# Nanobody replacements against a DHHA1 domain-containing protein

The target is a DHHA1 domain-containing protein from Candidatus Saccharibacteria.

Target sequence: MWRLVALLETYPDGKLTARLRGNLPIADTVAGYFGGGGHPYAAGFRVYESYDEIVRELVTATDQALQEAEQG

Starting nanobody, numbered sequentially along its chain: EVQLVESGGGVVQPGGSLRLSCVASRIIVSESNMAWYRQTPGNQRDWLATISSSGLPLYADSVKGRFTVSRDNAKNTVYLQMNSLRPEDTALYYCRDATTNYWGQGTLVTVSS

Predicted complex (target, then binder):
């Protein structure tokens, strides 16, 4: 089962936007690691980071958010 | 223009500690996603830690538990506390404002016996 899906859009000026959805209540937590927010099941953020950087960081952020949810 | 000035690098023995500072101007660190990277010769910059505008820290697995990112909003400064340093932590350490994509010039950390 998927836990979190990220829809990433990149722009010519270097901006990247992310829209997060999941079947666990971690989307706003994950978005918070990048200065964003929203609803526990649907959130987003905007940064000036590359696609490759964000994919790597999102994996880490999702793992951390899942660990925190398991401990709480 | 944004300026980020790193300091605190130096030579330290394995197992030692260092605290890096990144003083920012023309941005407010508490409204930005501030990150630390490092680079060794011949390699791309490697992400280490981010402290978001929300104040939430995130760490790469390679440094989790040893490094702590924090900030002092009154001084407009971001810190990287590095403990239990290893020779493989030897690198040039960079501060980055990922919200506006500015980089500092770096501070050198050498871990050697």
């Amino acid at each position: 089962m998927w836990r979190l899906v990220a829809l990433l859009e990149t722009y010519p000026d270097g901006k990247l936007t992310a829209r997060l959805r999941g079947n666990l209540p971690i989307a706003d937590t994950v978005a918070g690691y990048f200065g964003g927010g929203g609803h526990p099941y649907a959130a987003g953020f905007r940064v000036y980071e590359s696609y490759d950087e964000i994919v790597r960081e999102l994996v880490t952020a999702t793992d951390q958010a899942l660990q925190e949810a398991e401990q709480g | 223009e944004v300026q980020l000035v790193e300091s605190g690098g130096g030579v330290v023995q394995p197992g030692g500690s260092l605290r890096l500072s990144c003083v920012a101007s023309r941005i407010i660190v508490s409204e930005s996603n501030m990150a630390w990277y490092r680079q060794t010769p011949g390699n791309q910059r490697d992400w280490l830690a981010t402290i978001s505008s929300s104040g939430l820290p995130l760490y790469a697995d390679s440094v989790k538990g040893r490094f702590t990112v924090s900030r002092d909003n009154a001084k407009n400064t971001v810190y990287l506390q590095m403990n239990s340093l290893r020779p493989e932590d030897t690198a040039l350490y960079y501060c980055r404002d990922a919200t506006t994509n500015y980089w500092g010039q770096g501070t050198l950390v050498t871990v050697s016996s």

All structures and binding outcomes here are computational predictions, and none has been measured.

## CDR2 and CDR3 along the target's helices and strand

The first mutant puts asparagine in place of Ser52 and proline in place of Ser53 in the binder's CDR2, and it scores below the starting design. Originally, Ser52 hydrogen-bonds to the backbone of target Gly32 and rests against target Tyr33, while Ser53 only grazes target Gly35. The mutant cannot be placed reliably on the target, so its contacts are unknown and neither replacement can be singled out. The starting design remains the current lead.

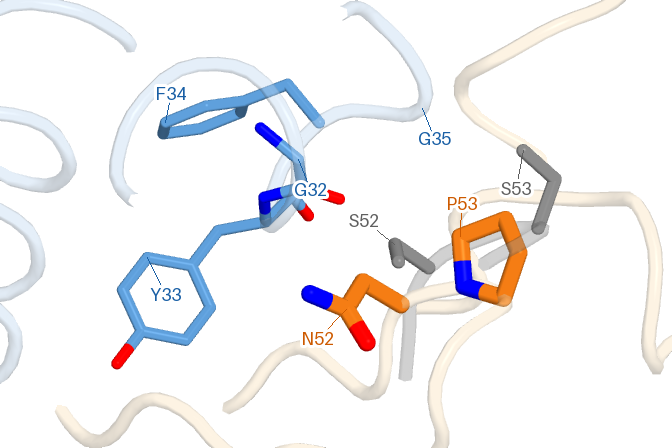
Asparagine and proline in place of binder Ser52 and Ser53, with old side chains gray, new ones orange and target Gly32 through Gly35 blue. In every panel, a dashed line is a polar contact in that particular model; the text goes by what most predictions agree on, which may be fewer bonds.

Isoleucine in place of Leu58, also in CDR2, is predicted to impair binding. The leucine lies against target Tyr33, Thr60, Ala61 and Gln64, all in helices. Isoleucine is equally large but branches nearer the backbone, which may fit this surface less well, though there is no dependable pose to confirm it.

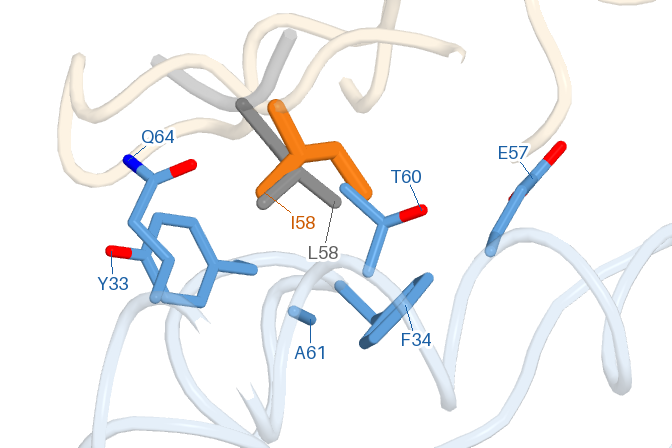
Isoleucine in place of binder Leu58, near target Tyr33, Thr60, Ala61 and Gln64.

With valine in place of Leu58, the modelled interaction gets weaker than the current lead's. Valine shares isoleucine's early branch and is shorter, so it may cover less of the same helical patch. Again the binder's placement is uncertain.

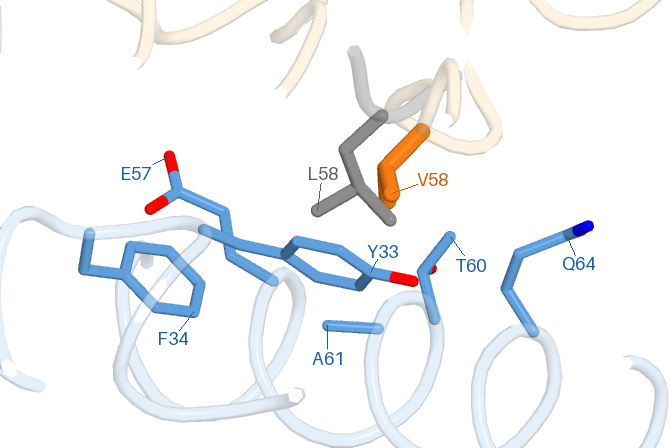
Valine in place of binder Leu58, beside target Tyr33, Thr60, Ala61 and Gln64.

Asparagine in place of Ser52, together with valine in place of Ala98 in CDR3, underperforms the current lead in silico. Ala98 forms a backbone-to-backbone hydrogen bond with target Tyr48, on a strand, and touches target Glu49. No trustworthy pose shows what becomes of these contacts or those of Ser52, leaving the cause open.

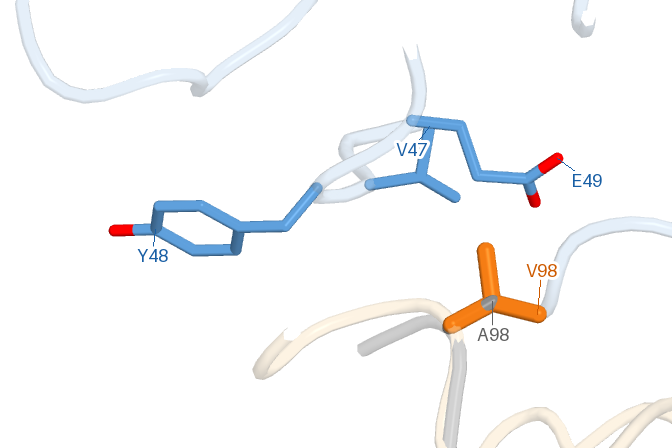
Valine in place of binder Ala98, overlaid on the earlier design's pose with target Val47, Tyr48 and Glu49.

A CDR2 mutant with arginine in place of Pro57 and isoleucine in place of Leu58 scores below the current lead. The backbone of Pro57 hydrogen-bonds to target Gln64, at the patch Leu58 covers, but the new contacts are unresolved. Since the isoleucine already underperforms alone, this says little about the arginine.

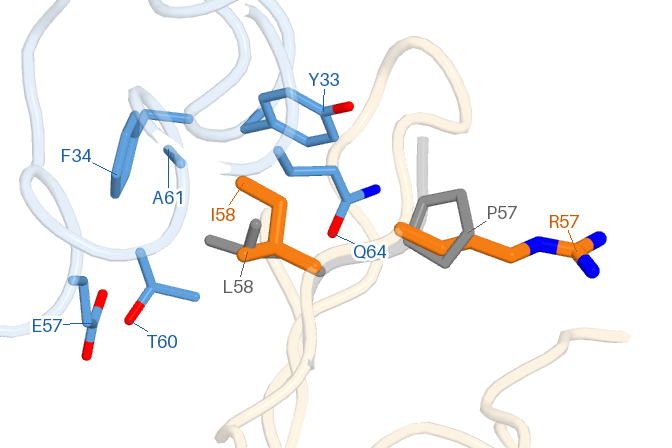
Arginine and isoleucine in place of binder Pro57 and Leu58, overlaid on the earlier design's pose near target Tyr33, Thr60 and Gln64.

Valine in place of Leu58, combined with arginine in place of Ala98, is predicted to improve binding greatly. Binder Val58 still meets target Tyr33, Thr60 and Ala61, though it no longer reaches Gln64. Arg98 keeps the backbone bond to target Tyr48 and adds salt bridges to target Glu49 and Glu57. Elsewhere, binder Trp47 gains a hydrogen bond to target Glu57, and binder Ser52 trades its packing against target Tyr33 for hydrogen bonds to the backbone of Tyr33 and Gly35.

Because valine alone underperforms, the likeliest source of the gain is arginine's positive charge between the target's glutamates. Arginine is not tried alone, however, so the replacements may depend on each other. Both are carried forward in the current lead.

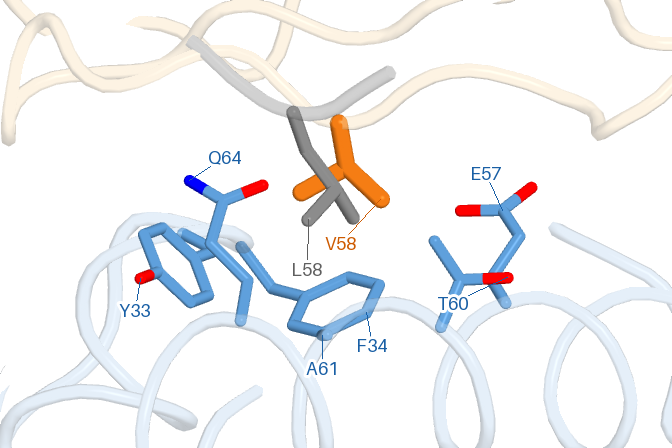
Valine in place of binder Leu58, with target Tyr33, Glu57, Thr60, Ala61 and Gln64.

Isoleucine in place of Leu56, in CDR2, outperforms the current lead in silico. Both side chains sit against target Tyr33, whose aromatic ring suits a hydrophobic neighbour, so the contacts do not explain the difference. Ile56 joins Val58 and Arg98 in the current lead.

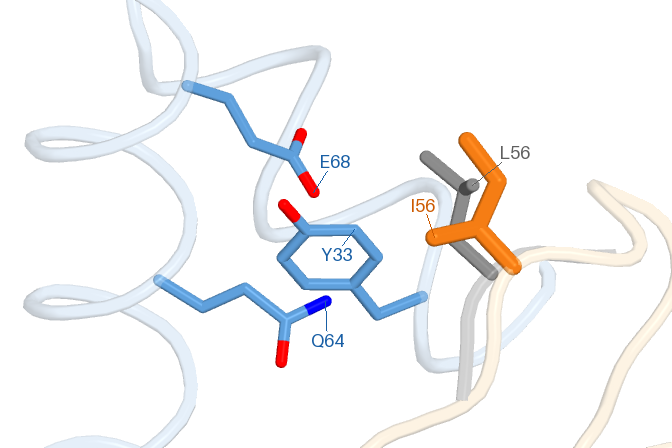
Isoleucine in place of binder Leu56, near target Tyr33, Gln64 and Glu68.

## CDR3 beside target Tyr48 and Glu49

The modelled interaction gets much weaker with threonine in place of Arg98. Threonine preserves the backbone bond to target Tyr48 and touches Glu49, but gives up the salt bridges to target Glu49 and Glu57 and the contact with Val47. Binder Arg96 also loses its salt bridge to Glu49, and binder Ser52 its bond to target Gly35. A short, neutral side chain seems a poor match for this acidic patch, and Arg98 stays.

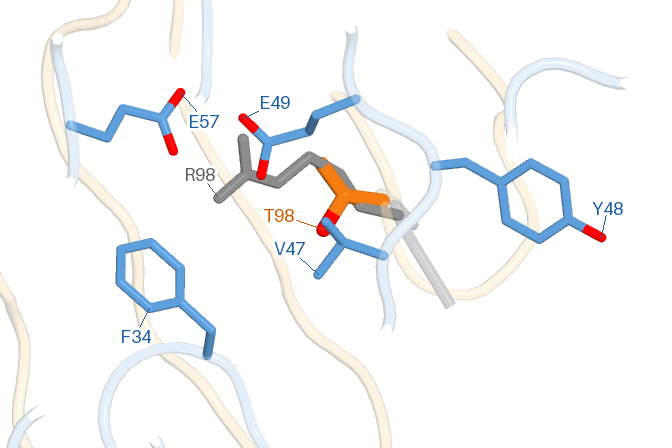
Threonine in place of binder Arg98, with target Val47, Tyr48, Glu49 and Glu57.

Glutamine in place of Arg96 scores far below the current lead. This CDR3 arginine, paired with target Glu53 in the starting design, now forms a salt bridge with target Glu49 and a hydrogen bond to the backbone of Tyr48. Glutamine keeps only the hydrogen bond, which suggests that the charge matters. Packing against target Phe34 also passes from binder Ser52 to Asn33.

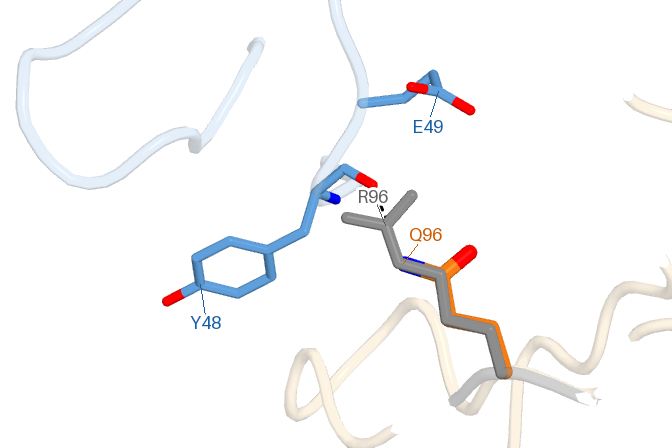
Glutamine in place of binder Arg96, beside target Tyr48 and Glu49.

Proline in place of Arg98 is predicted to impair binding severely. Contact with target Val47 and the backbone bond to Tyr48 survive, but the salt bridges vanish and the binder shifts. Binder Asn33 moves its hydrogen bond from the backbone of target Phe34 to that of Gly32, and Ser52 lets go of target Phe34 and Gly35. As with threonine, backbone pairing appears unable to compensate for the missing arginine.

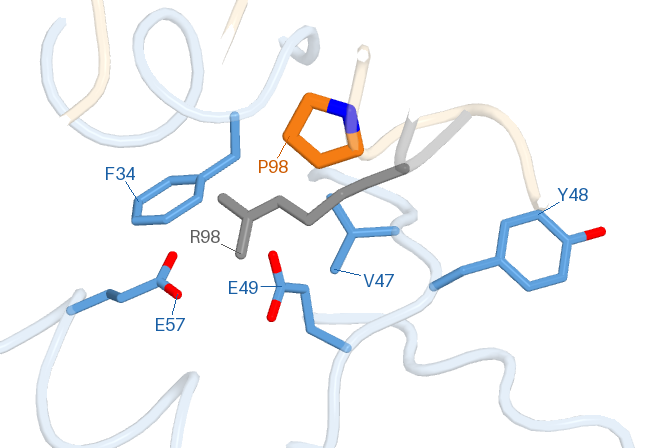
Proline in place of binder Arg98, near target Phe34, Val47, Tyr48, Glu49 and Glu57.

## The rim of the interface

A CDR2 mutant carrying glutamine in place of Pro57 and arginine in place of Tyr59 falls far below the current lead in silico. Locally, little changes: position 57 keeps its backbone bond to target Gln64, and position 59 still only brushes target Thr60. Further away, binder Ser52 loses target Phe34 and Gly35, while binder Asn33 switches its hydrogen bond from the backbone of Phe34 to that of Tyr33. The effect may be indirect, and cannot be assigned to either replacement.

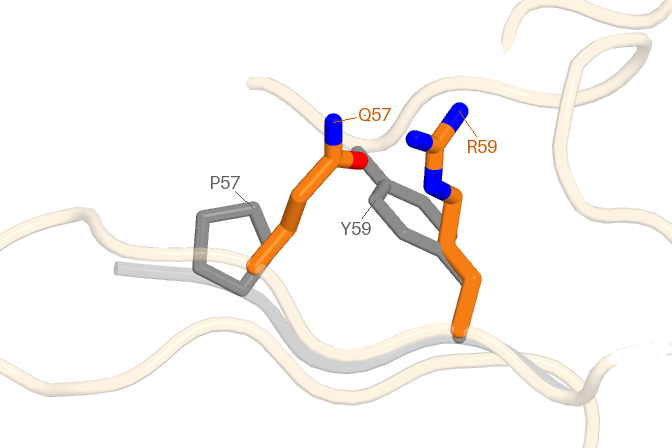
Glutamine and arginine in place of binder Pro57 and Tyr59, with no target residue near enough to draw.

With leucine in place of Ser54 in CDR2 and leucine in place of Asn101 in CDR3, the modelled interaction weakens sharply. Ser54 hydrogen-bonds to the backbone of target Gly32, whereas Leu54 has no hydroxyl and finds no lasting contact. Leu101 leans on target Tyr48 as the asparagine does. Binder Ser52 again loses target Phe34 and Gly35. The lost polar contacts are a plausible cause, although the replacements are not tested separately.

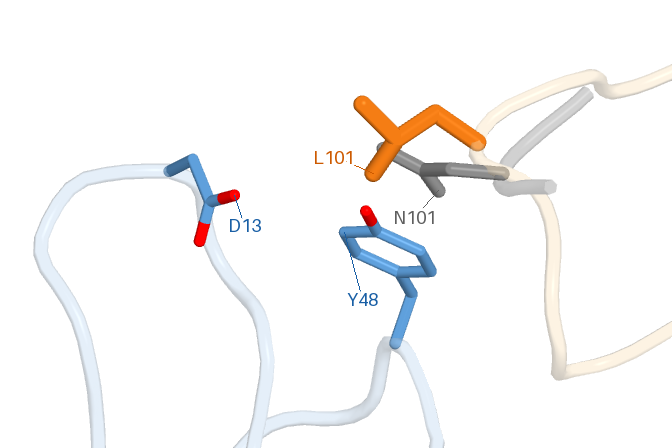
Leucine in place of binder Asn101, with target Asp13 and Tyr48.

## The CDR loops around target Tyr33 and Phe34

Glutamine in place of Val58 underperforms the current lead by a wide margin in silico. It stays against target Tyr33 and Ala61 but loses Thr60. A flexible, polar amide probably suits this patch of ring and methyl groups less well than a compact hydrocarbon does.

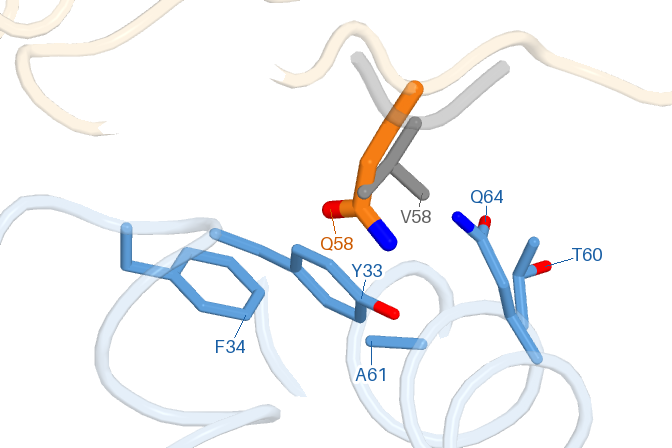
Glutamine in place of binder Val58, near target Tyr33, Thr60 and Ala61.

Tyrosine in place of Ser54, paired with lysine in place of Arg98, is predicted to impair binding greatly. Tyr54 lies against target Gly32 and Tyr33 but lacks serine's hydrogen bond to the backbone. Lys98 retains the bond to target Tyr48 and the salt bridges to Glu49 and Glu57, while losing contact with Val47. Keeping the charge is therefore not enough in this mutant, and the cost could come from the bulky tyrosine, the loss of arginine's broad guanidinium group, or both.

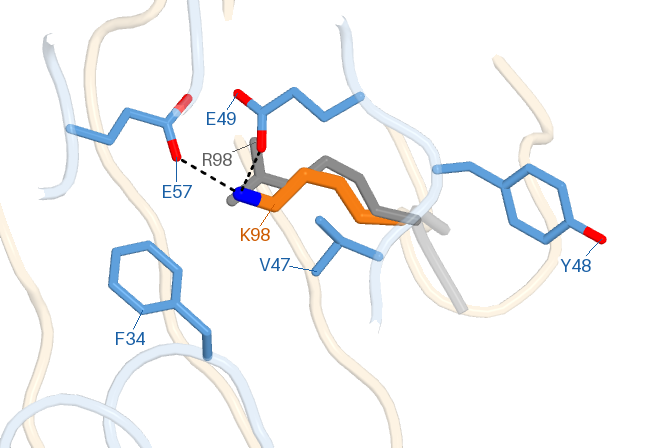
Lysine in place of binder Arg98, with target Val47, Tyr48, Glu49 and Glu57.

Asparagine in place of Ser52, this time alone, scores far below the current lead. The serine hydrogen-bonds to the backbone of target Gly32, Tyr33 and Gly35 and nestles against Phe34. Asparagine keeps only the Gly32 bond and rests on Tyr33. It is probably too large to sit as closely where the target helix turns into a loop, and new contacts from binder Asn33 to target Tyr33 and Phe34 do not make up the loss.

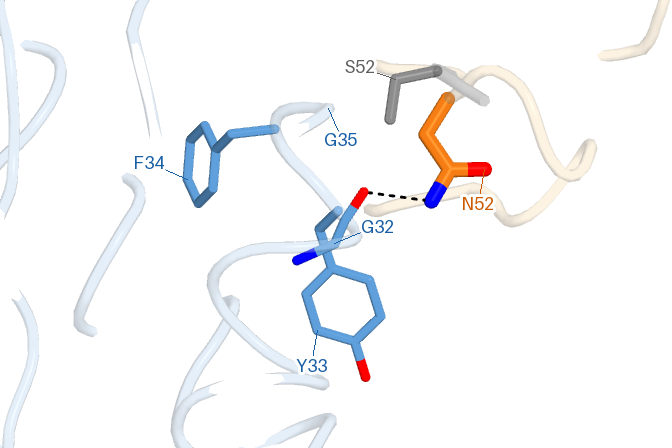
Asparagine in place of binder Ser52, beside target Gly32, Tyr33, Phe34 and Gly35.

In CDR1, isoleucine in place of Asn33 makes the modelled interaction much weaker. The hydrogen bond to the backbone of target Phe34 gives way to nonpolar contact with Phe34 and Val47, and binder Arg96 loses its bond to the backbone of target Tyr48. Even beside hydrophobic target residues, the polar contact seems to be worth more.

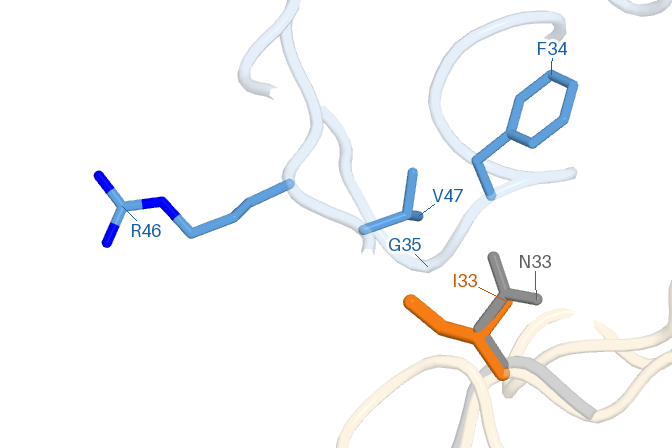
Isoleucine in place of binder Asn33, near target Phe34, Gly35, Arg46 and Val47.

Serine in place of Pro57 is predicted to impair binding substantially. The backbone bond to target Gln64 persists, but binder Ser52 loses target Phe34 and Gly35 and settles against Tyr33. Proline's ring restricts the backbone, so it may help by holding CDR2 in a shape that positions Ser52.

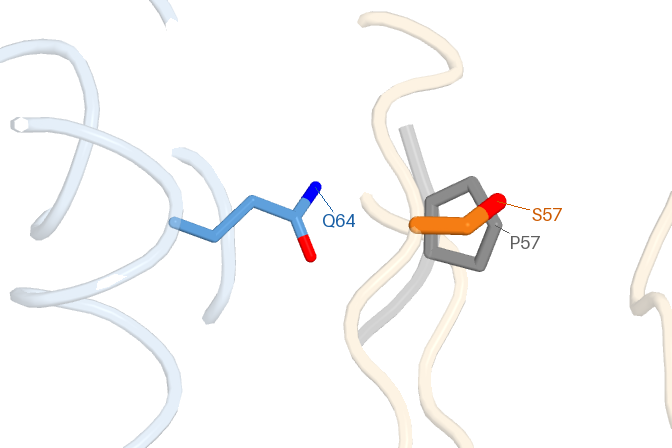
Serine in place of binder Pro57, with target Gln64.

A mutant with tryptophan in place of Ser52 and isoleucine in place of Val58 scores far below the current lead. Trp52 spreads over target Tyr33, Phe34, Thr60 and Ala61 and hydrogen-bonds to Glu57, but serine's bonds to the target backbone are gone. Ile58 touches only target Thr60, and binder Pro57 loses its bond to target Gln64. The indole may compete with position 58 for the same surface, though each replacement's share is unknown.

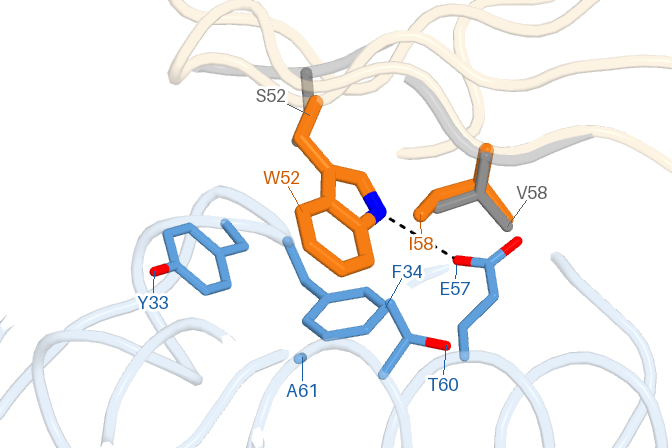
Tryptophan and isoleucine in place of binder Ser52 and Val58, with the old binder overlaid on the new pose near target Tyr33, Phe34, Glu57, Thr60 and Ala61.

## The whole interface

The best design overall carries isoleucine in place of Leu56, valine in place of Leu58 and arginine in place of Ala98. It scores far above the starting design, and its interface is predicted with confidence.

Final sequence: EVQLVESGGGVVQPGGSLRLSCVASRIIVSESNMAWYRQTPGNQRDWLATISSSGIPVYADSVKGRFTVSRDNAKNTVYLQMNSLRPEDTALYYCRDRTTNYWGQGTLVTVSS

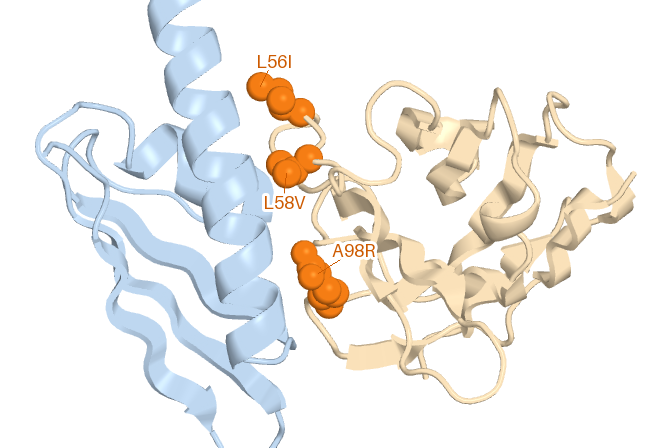
The final complex, with the target pale blue, the binder pale orange and the replaced side chains Ile56, Val58 and Arg98 as orange spheres.

The predictions favor a binder that brings positive charge from CDR3 to the target's glutamates. Arg98 reaches target Glu49 and Glu57, Arg96 also pairs with Glu49, and both hydrogen-bond to the backbone of target Tyr48. Around them, binder Tyr37 bonds to target Glu49, Trp47 lies against target Glu53 and Glu57, and Asn101 rests on target Tyr48.

Along the target backbone from Gly32 to Gly35, the predictions favor small polar side chains: binder Asn33, Ser52 and Ser54. On the helical surface around target Tyr33, they favor aliphatic ones, Ile56 and Val58, with Pro57 kept between them. Valine scores above the starting leucine only in the company of Arg98, so it is not an established improvement in itself.

The replacements to avoid, by these predictions, are those that neutralize binder position 96 or 98, enlarge Ser52, make Asn33 hydrophobic, make Val58 polar or remove Pro57. Bulk at position 54 is also suspect, though it appears only in paired replacements.